The target is Tropinone reductase-like 2, from Actinomycetota.

Target sequence: MTEFISHRLKDRTAVITGGGSGIGLATAKRFASEGANVVIADIDPAAGEAAAAAVDGIFVKVNVTDEQEVIDLFAAAKSHYGSVDIAFNNAGISPPDDASILDTESTPGAGSRRST

Starting nanobody, numbered sequentially along the chain: QVQLVESGGGMVQPGGSLRLSCAASGFTVLDNLMSWVRRAPGKGPEWVSYILRGGDSTLYADSVKGRFTISRDNAKNTLYLQMNSLKPEDTALYYCARVPVTPGGEDYWGQGTQVTVSS

Computed backbone of the complex, before any changes:
Amino acid sequence: MTEFISHRLKDRTAVITGGGSGIGLATAKRFASEGANVVIADIDPAAGEAAAAAVDGIFVKVNVTDEQEVIDLFAAAKSHYGSVDIAFNNAGISPPDDASILDTESTPGAGSRRST
Amino acid sequence: QVQLVESGGGMVQPGGSLRLSCAASGFTVLDNLMSWVRRAPGKGPEWVSYILRGGDSTLYADSVKGRFTISRDNAKNTLYLQMNSLKPEDTALYYCARVPVTPGGEDYWGQGTQVTVSS
Repeated sequence: MTEFISHRLKDRTAVITGGGSGIGLATAKRFASEGANVVIADIDPAAGEAAAAAVDGIFVKVNVTDEQEVIDLFAAAKSHYGSVDIAFNNAGISPPDDASILDTESTPGAGSRRST
Repeated sequence: QVQLVESGGGMVQPGGSLRLSCAASGFTVLDNLMSWVRRAPGKGPEWVSYILRGGDSTLYADSVKGRFTISRDNAKNTLYLQMNSLKPEDTALYYCARVPVTPGGEDYWGQGTQVTVSS
């Protein structure tokens, strides 16, 4: 493994889901500025490729709701860079109370507000 | 039991194209993370491309983006690498590989097929 990309893999490697925009992209830029190898994972190829170019990283198109694609993303990143040291899950997971169900839109009370 | 057989290499002029094939047996290409790896003379291996099990998700090394395309034919249990706009620095022994997705798993590599890009 080390002989595949020997000295290029001595730095830390970060995989960032949702890295094509918003907080994910900002995080990717922060990690790259600190010398990390950055893997941008996003469903949007245009945004993801642009983000990867901006951080001298690589892009993998991934649907994060597809568990198998996520497993493969991490395996490919590890194979390519030799390790994955940081995983930043920026897939729109939010509120603190129930993380397992919290990929609802930001309008959970919209219907009740409007109908009043 | 597991076997990967690469073919389609050869000598080609700069700017030319080649299509590499990798016939798999003992497992299904569809169910596995697959990759192409190359080893240039005097250099260590370089992972060139990956195709994830979802089929639309691919990854390329910067050195080959826009020129190489990884694909597969599930009916033939075969992985492909279409190589366009070949450069002398693409000269290498090209291997087809199955990449482990579980901790402690091992890569499986074929014997390789030689690609030589020279005037």

All structures and binding effects described here are computed predictions, not measurements.

What happens with isoleucine in place of the binder's Leu33, in CDR1, and methionine in place of Leu59, in CDR2? Leu33 rests on the target's helical Ala75 and Ala76, and Leu59 on its strand residues Ile58 and Val60.

The variant ranks worse, so the starting design remains the current lead. No reliable pose emerges. Both replacements stay hydrophobic, which suggests a problem of shape at one site or both.

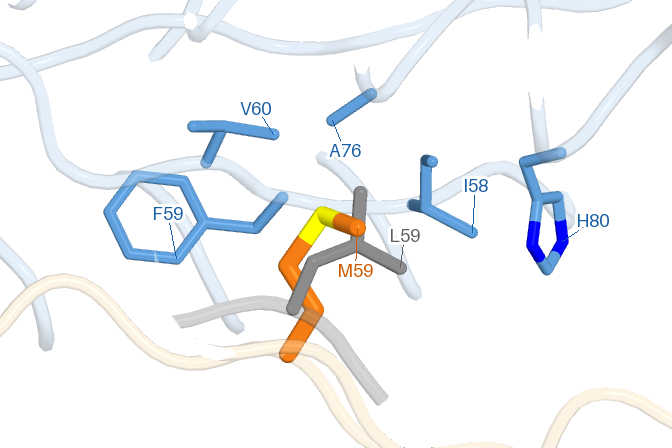
Methionine in place of Leu59 near target Ile58, Val60 and His80, with the old side chain gray, the new one orange and target residues blue. Here and below, any dashes link polar atoms that lie close in one sampled model; the text goes by what most predictions agree on, which may be fewer bonds.

How does tyrosine in place of Leu59 fare alongside phenylalanine in place of Gly54? This CDR2 glycine only grazes target Glu69, while the leucine covers target Ile58 and Val60.

The pair scores below the current lead and cannot be placed with confidence. Losing a flexible glycine may strain the loop, but the tyrosine could also be responsible.

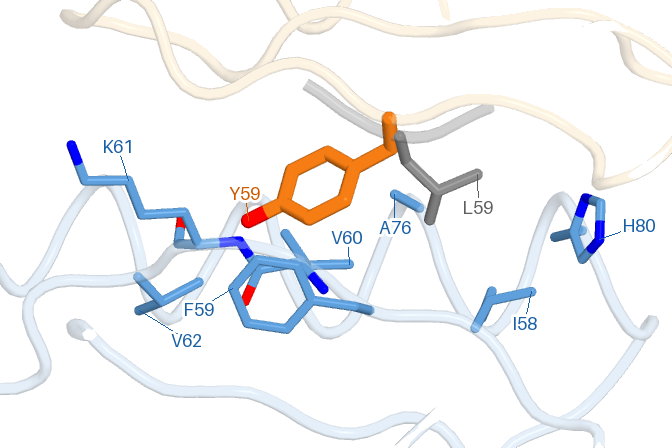
Tyrosine in place of Leu59, overlaid on the earlier pose near target Ile58, Val60 and His80.

What about proline in place of Tyr50 and aspartate in place of Leu52, both in CDR2? Tyr50 lies against target Ala76, Ser79 and His80, hydrogen bonding to Ser79 and the His80 backbone. Leu52 touches target Val60 and Asp72.

This step comes out behind in the prediction, with no dependable pose. Proline may distort the backbone, and aspartate would bring a negative charge close to target Asp72.

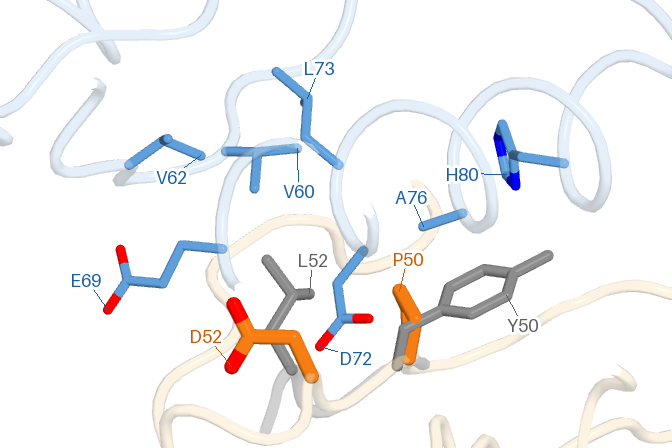
Proline in place of Tyr50 and aspartate in place of Leu52, overlaid on the earlier pose near target Val60, Asp72 and His80.

How does tryptophan in place of Tyr50 do alone, at the contact with target Ala76, Ser79 and His80?

It is inferior by the score, and its placement is uncertain. Aromatic character seems insufficient here: tryptophan is bulkier and lacks tyrosine's hydrogen-bonding hydroxyl.

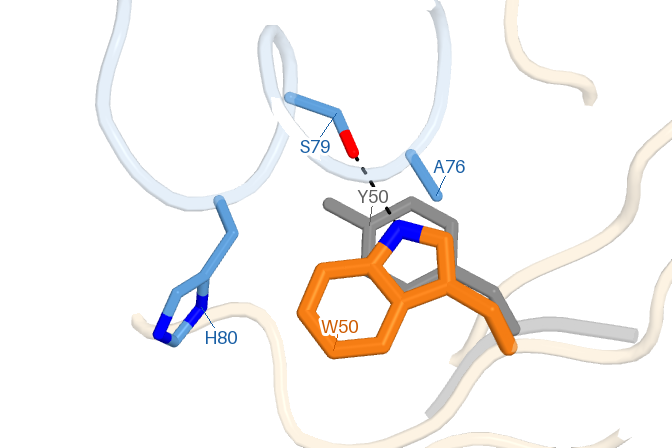
Tryptophan in place of Tyr50, beside target Ala76, Ser79 and His80.

What follows from phenylalanine in place of Leu52 and tryptophan in place of Leu59? The first leucine meets target Val60 and Asp72, the second Ile58 and Val60.

The design ranks better and becomes the current lead. Phe52 keeps the leucine's partners and adds target Ala76, while Trp59 lies against target Ile58 and His80. The pose shifts: the binder's framework Trp47 gains a hydrogen bond to target Ser79, and Tyr50 stops resting on target His80. The larger rings probably fill the space between strand and helix better, though neither can be credited alone.

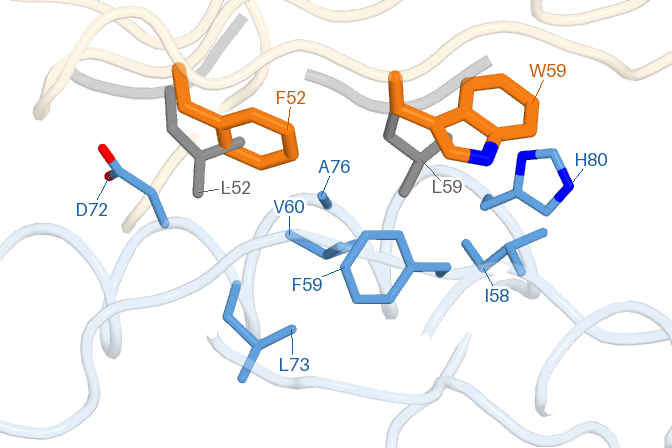
Phenylalanine in place of Leu52 and tryptophan in place of Leu59, among target Ile58, Val60, Asp72, Ala76 and His80.

What is the effect of lysine in place of Arg53? This CDR2 arginine lies along target Gln68 and Asp72 and forms a salt bridge with the latter.

The variant scores far below the current lead and has no trustworthy pose. Since the charge is unchanged, the site likely depends on arginine's reach or its flat guanidinium group, which can donate several hydrogen bonds.

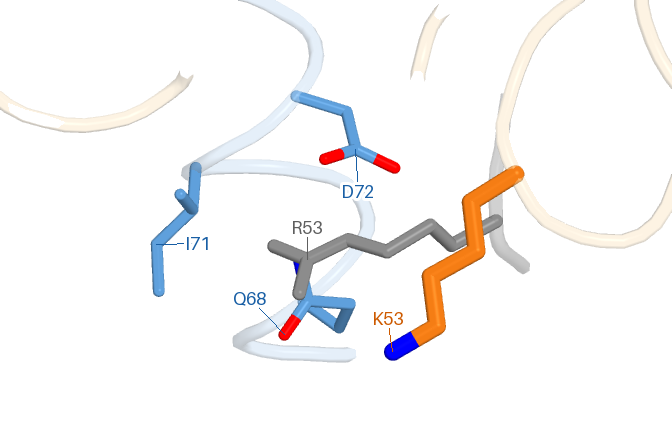
Lysine in place of Arg53, beside target Gln68, Ile71 and Asp72.

How does the design respond to tryptophan in place of Phe52, whose ring sits against target Val60, Asp72 and Ala76?

It ranks far worse. No clear pose is available to inspect, but the double ring may be too large for the space.

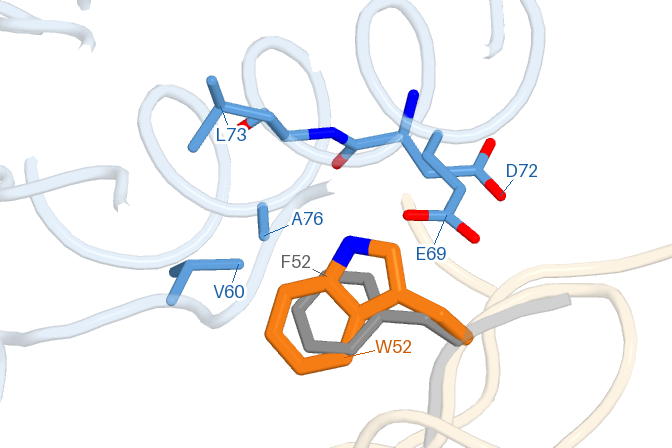
Tryptophan in place of Phe52, overlaid on the earlier pose near target Val60, Asp72 and Ala76.

What comes of leucine in place of Trp59 with asparagine in place of Gly104? Trp59 touches target Ile58 and His80, whereas Gly104, in CDR3, has no lasting contact.

The pair falls far behind in the prediction, without a settled pose. Returning to leucine plausibly gives up useful packing, although the glycine replacement could also disturb CDR3.

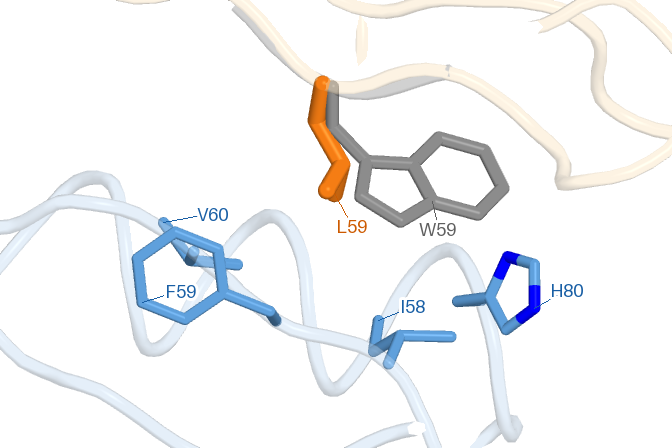
Leucine in place of Trp59, overlaid on the earlier pose near target Ile58, Val60 and His80.

Where does a design rank with asparagine in place of Tyr50 and tyrosine in place of Phe52? Tyr50 contacts target Ala76 and hydrogen bonds to Ser79, while Phe52 meets target Val60, Asp72 and Ala76.

It ranks far worse than the current lead, and its pose is unresolved. Asparagine may be too short to reach the helix, and the added hydroxyl at 52 may be awkward to bury.

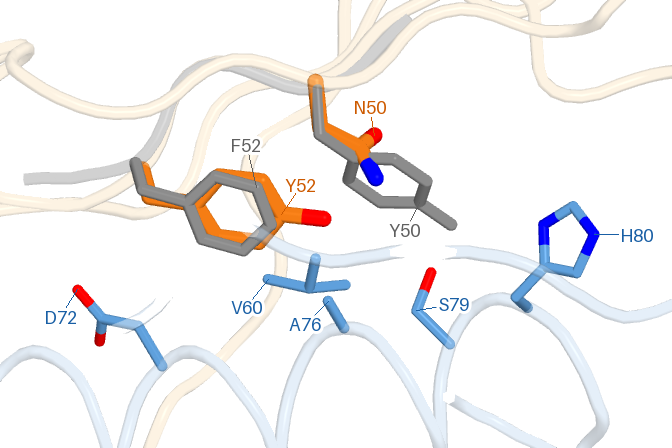
Asparagine in place of Tyr50 and tyrosine in place of Phe52, overlaid on the earlier pose near target Val60, Asp72 and Ser79.

What if asparagine in place of Tyr50 comes with asparagine in place of Val99? The tyrosine engages target Ala76 and Ser79, and the CDR3 valine just brushes target Ala75 and Ser79.

This version is far inferior by the score, again with no reliable placement. The shared loss of Tyr50 makes it a likely cause, though neither step isolates it.

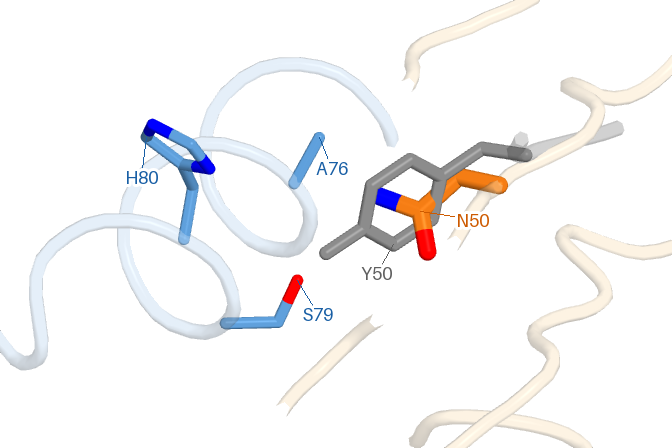
Asparagine in place of Tyr50, beside target Ala76, Ser79 and His80.

What results from serine in place of Asp56, in CDR2, and threonine in place of Val101, in CDR3? Asp56 has no consistent partner, and Val101 rests on target Ala75.

The design comes out ahead in the prediction, and both replacements enter the current lead. Ser56 hydrogen bonds to target Glu69, and Thr101 keeps the Ala75 contact. Leu33 now also reaches target Asp72, and Phe52 target Leu73. Removing a negative charge near the target's acidic Glu69 and Asp72 may help, but the threonine's share is unknown.

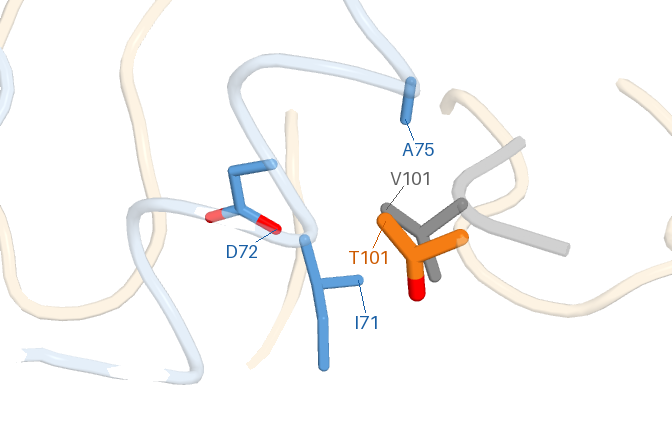
Threonine in place of Val101, beside target Ile71, Asp72 and Ala75.

How do tryptophan in place of Tyr50 and glutamate in place of Ser57 fare together? Tyr50 touches target Ala76 and hydrogen bonds to Ser79 and the His80 backbone. Ser57, in CDR2, bonds to the backbone of target Lys61.

They score far below the current lead, leaving no credible pose. Tryptophan is already unfavorable alone, and glutamate may both forfeit the backbone bond and repel target Glu69.

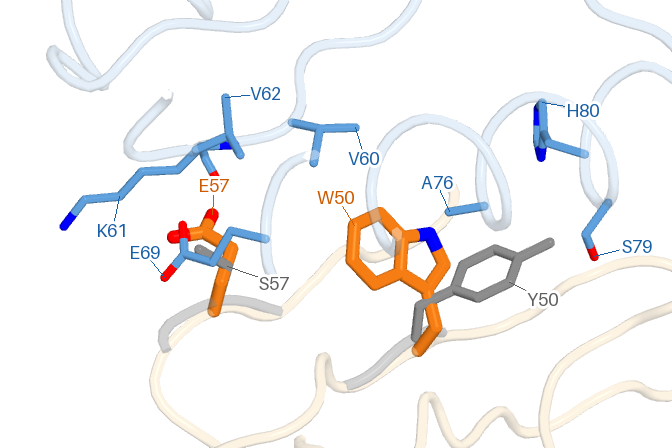
Tryptophan in place of Tyr50 and glutamate in place of Ser57, overlaid on the earlier pose near target Lys61, Glu69 and Ser79.

What does alanine in place of Pro100 do, given that this CDR3 proline only skims target Ala75?

The design ranks about the same, so the current lead keeps proline. Alanine skims Ala75 too. Trp47 gains packing against target Ser79 and His80, and Val99 against target Ala75, while Tyr50 loses its hydrogen bond to Ser79. These changes may offset one another.

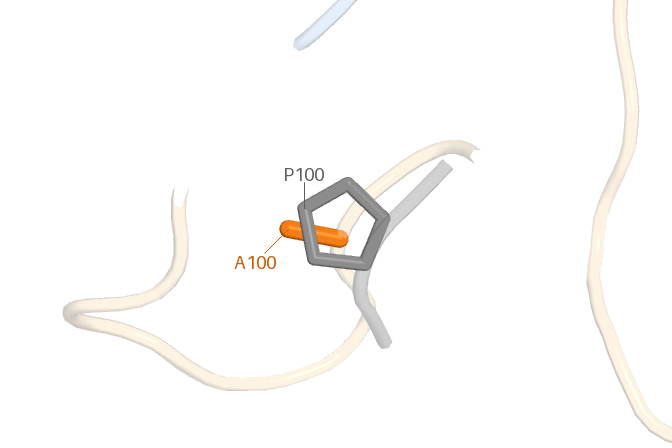
Alanine in place of Pro100, with no target residue close enough to draw.

What happens with valine in place of Phe52, which now contacts target Val60, Asp72, Leu73 and Ala76?

The variant ranks far worse and lacks a convincing pose. Valine is hydrophobic but probably too short to span strand and helix. Together with the tryptophan result, this suggests a limited range of suitable sizes.

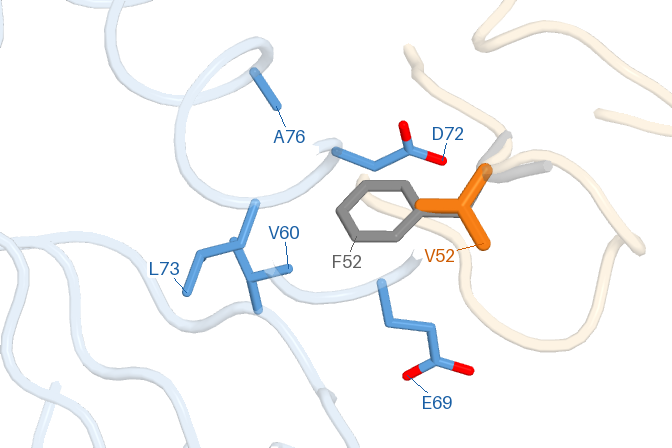
Valine in place of Phe52, overlaid on the earlier pose near target Val60, Asp72, Leu73 and Ala76.

What about leucine in place of Trp59 with proline in place of Thr101? The tryptophan lies on target Ile58 and His80, the threonine on target Ala75.

The prediction puts this pair far behind, with its placement unclear. A second setback involving leucine at 59 hints that the large ring matters, although proline could itself reshape CDR3.

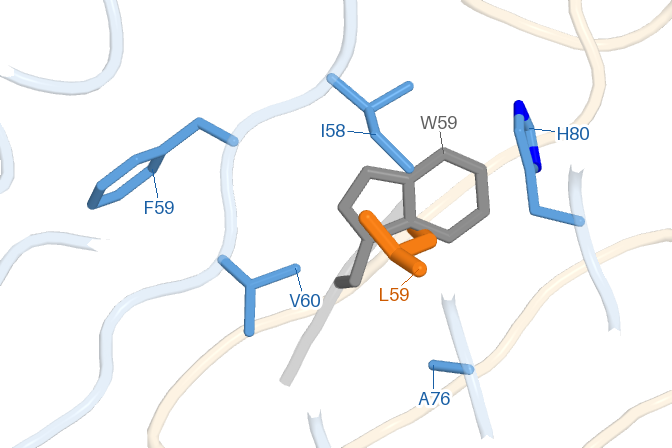
Leucine in place of Trp59, beside target Ile58, Val60 and His80.

How does the binder do with asparagine in place of both Phe52 and Arg53? Phe52 covers target Val60, Asp72, Leu73 and Ala76. Arg53 touches target Gln68 and holds Asp72 through a salt bridge and a backbone hydrogen bond.

It is far inferior by the score, and no firm pose results. Short, neutral amides presumably supply neither the hydrophobic surface nor the charge pairing.

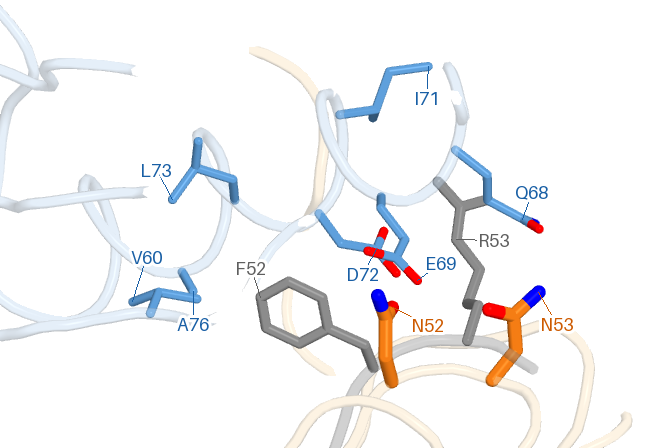
Asparagine in place of Phe52 and Arg53, overlaid on the earlier pose near target Val60, Gln68, Asp72 and Leu73.

And with asparagine in place of both Leu33 and Phe52? Leu33 sits on target Asp72, Ala75 and Ala76, and Phe52 on target Val60, Asp72, Leu73 and Ala76.

This design scores far below the current lead and cannot be positioned reliably. Polar groups facing a largely nonpolar patch would probably shed water with little compensation.

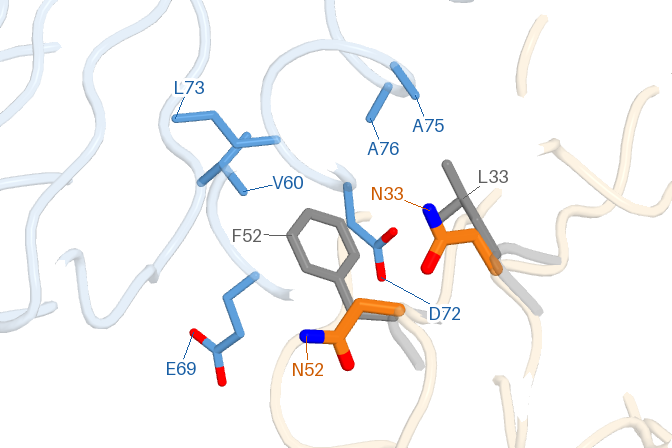
Asparagine in place of Leu33 and Phe52, overlaid on the earlier pose near target Val60, Leu73, Ala75 and Ala76.

What is the effect of serine in place of Leu30, a CDR1 residue with no persistent target contact?

The variant ranks better and becomes the current lead. Ser30 has no regular partner either, but Trp47 gains a backbone hydrogen bond with target His80, Tyr50 rests on His80 again, and Trp59 reaches target Val39. The effect appears indirect, and the contacts do not explain how it arises.

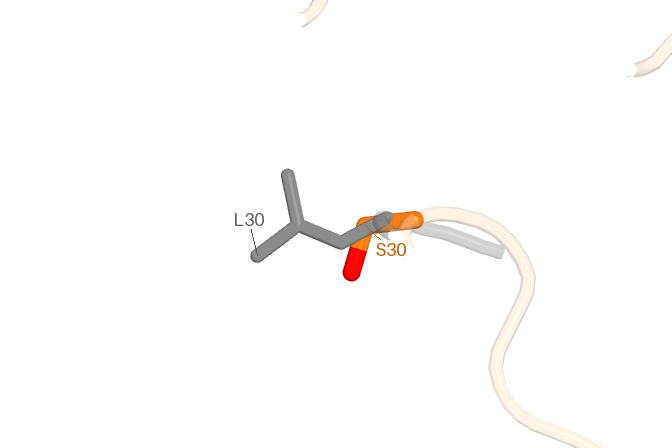
Serine in place of Leu30, with no target residue close enough to draw.

The best design overall carries Ser30, Phe52, Ser56, Trp59 and Thr101. It ranks far better than the start, and its interface is predicted with moderate confidence.

Final sequence: QVQLVESGGGMVQPGGSLRLSCAASGFTVSDNLMSWVRRAPGKGPEWVSYIFRGGSSTWYADSVKGRFTISRDNAKNTLYLQMNSLKPEDTALYYCARVPTTPGGEDYWGQGTQVTVSS

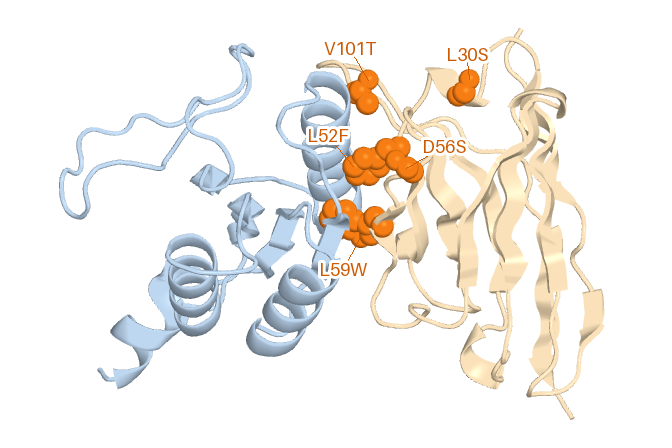
The final complex, with the target pale blue, the binder pale orange and side chains that differ from the start as orange spheres.

Against this target, the predictions favor a binder whose CDR2 lays aromatic rings across a helix and the neighboring strands. Phe52 covers target Val60, Asp72, Leu73 and Ala76. Trp59, introduced together with it, ends up against target Val39, Ile58, Val60, Ala76, Ala77, His80 and Tyr81. Tyr50 combines packing with hydrogen bonds to target Ser79 and the His80 backbone, supported by framework Trp47. Beside these, a nonpolar Leu33 covers target Ala75 and Ala76, and a compact Thr101 meets Ala75.

Around this core, the favored design pairs Arg53 with target Asp72 and framework Lys65 with target Glu49. It has small, neutral serines at 56 and 57, and in the final model it is Ser57 that bonds to target Glu69 and the Lys61 backbone. Serine is also preferred to leucine at 30, outside the direct contacts.

The clearest things to avoid are tryptophan at 50, tryptophan or valine at 52, and lysine at 53. Paired replacements argue less directly against giving up the rings at 50 and 59, putting polar side chains at 33 or 52, and adding negative charge near the target's Glu69 and Asp72.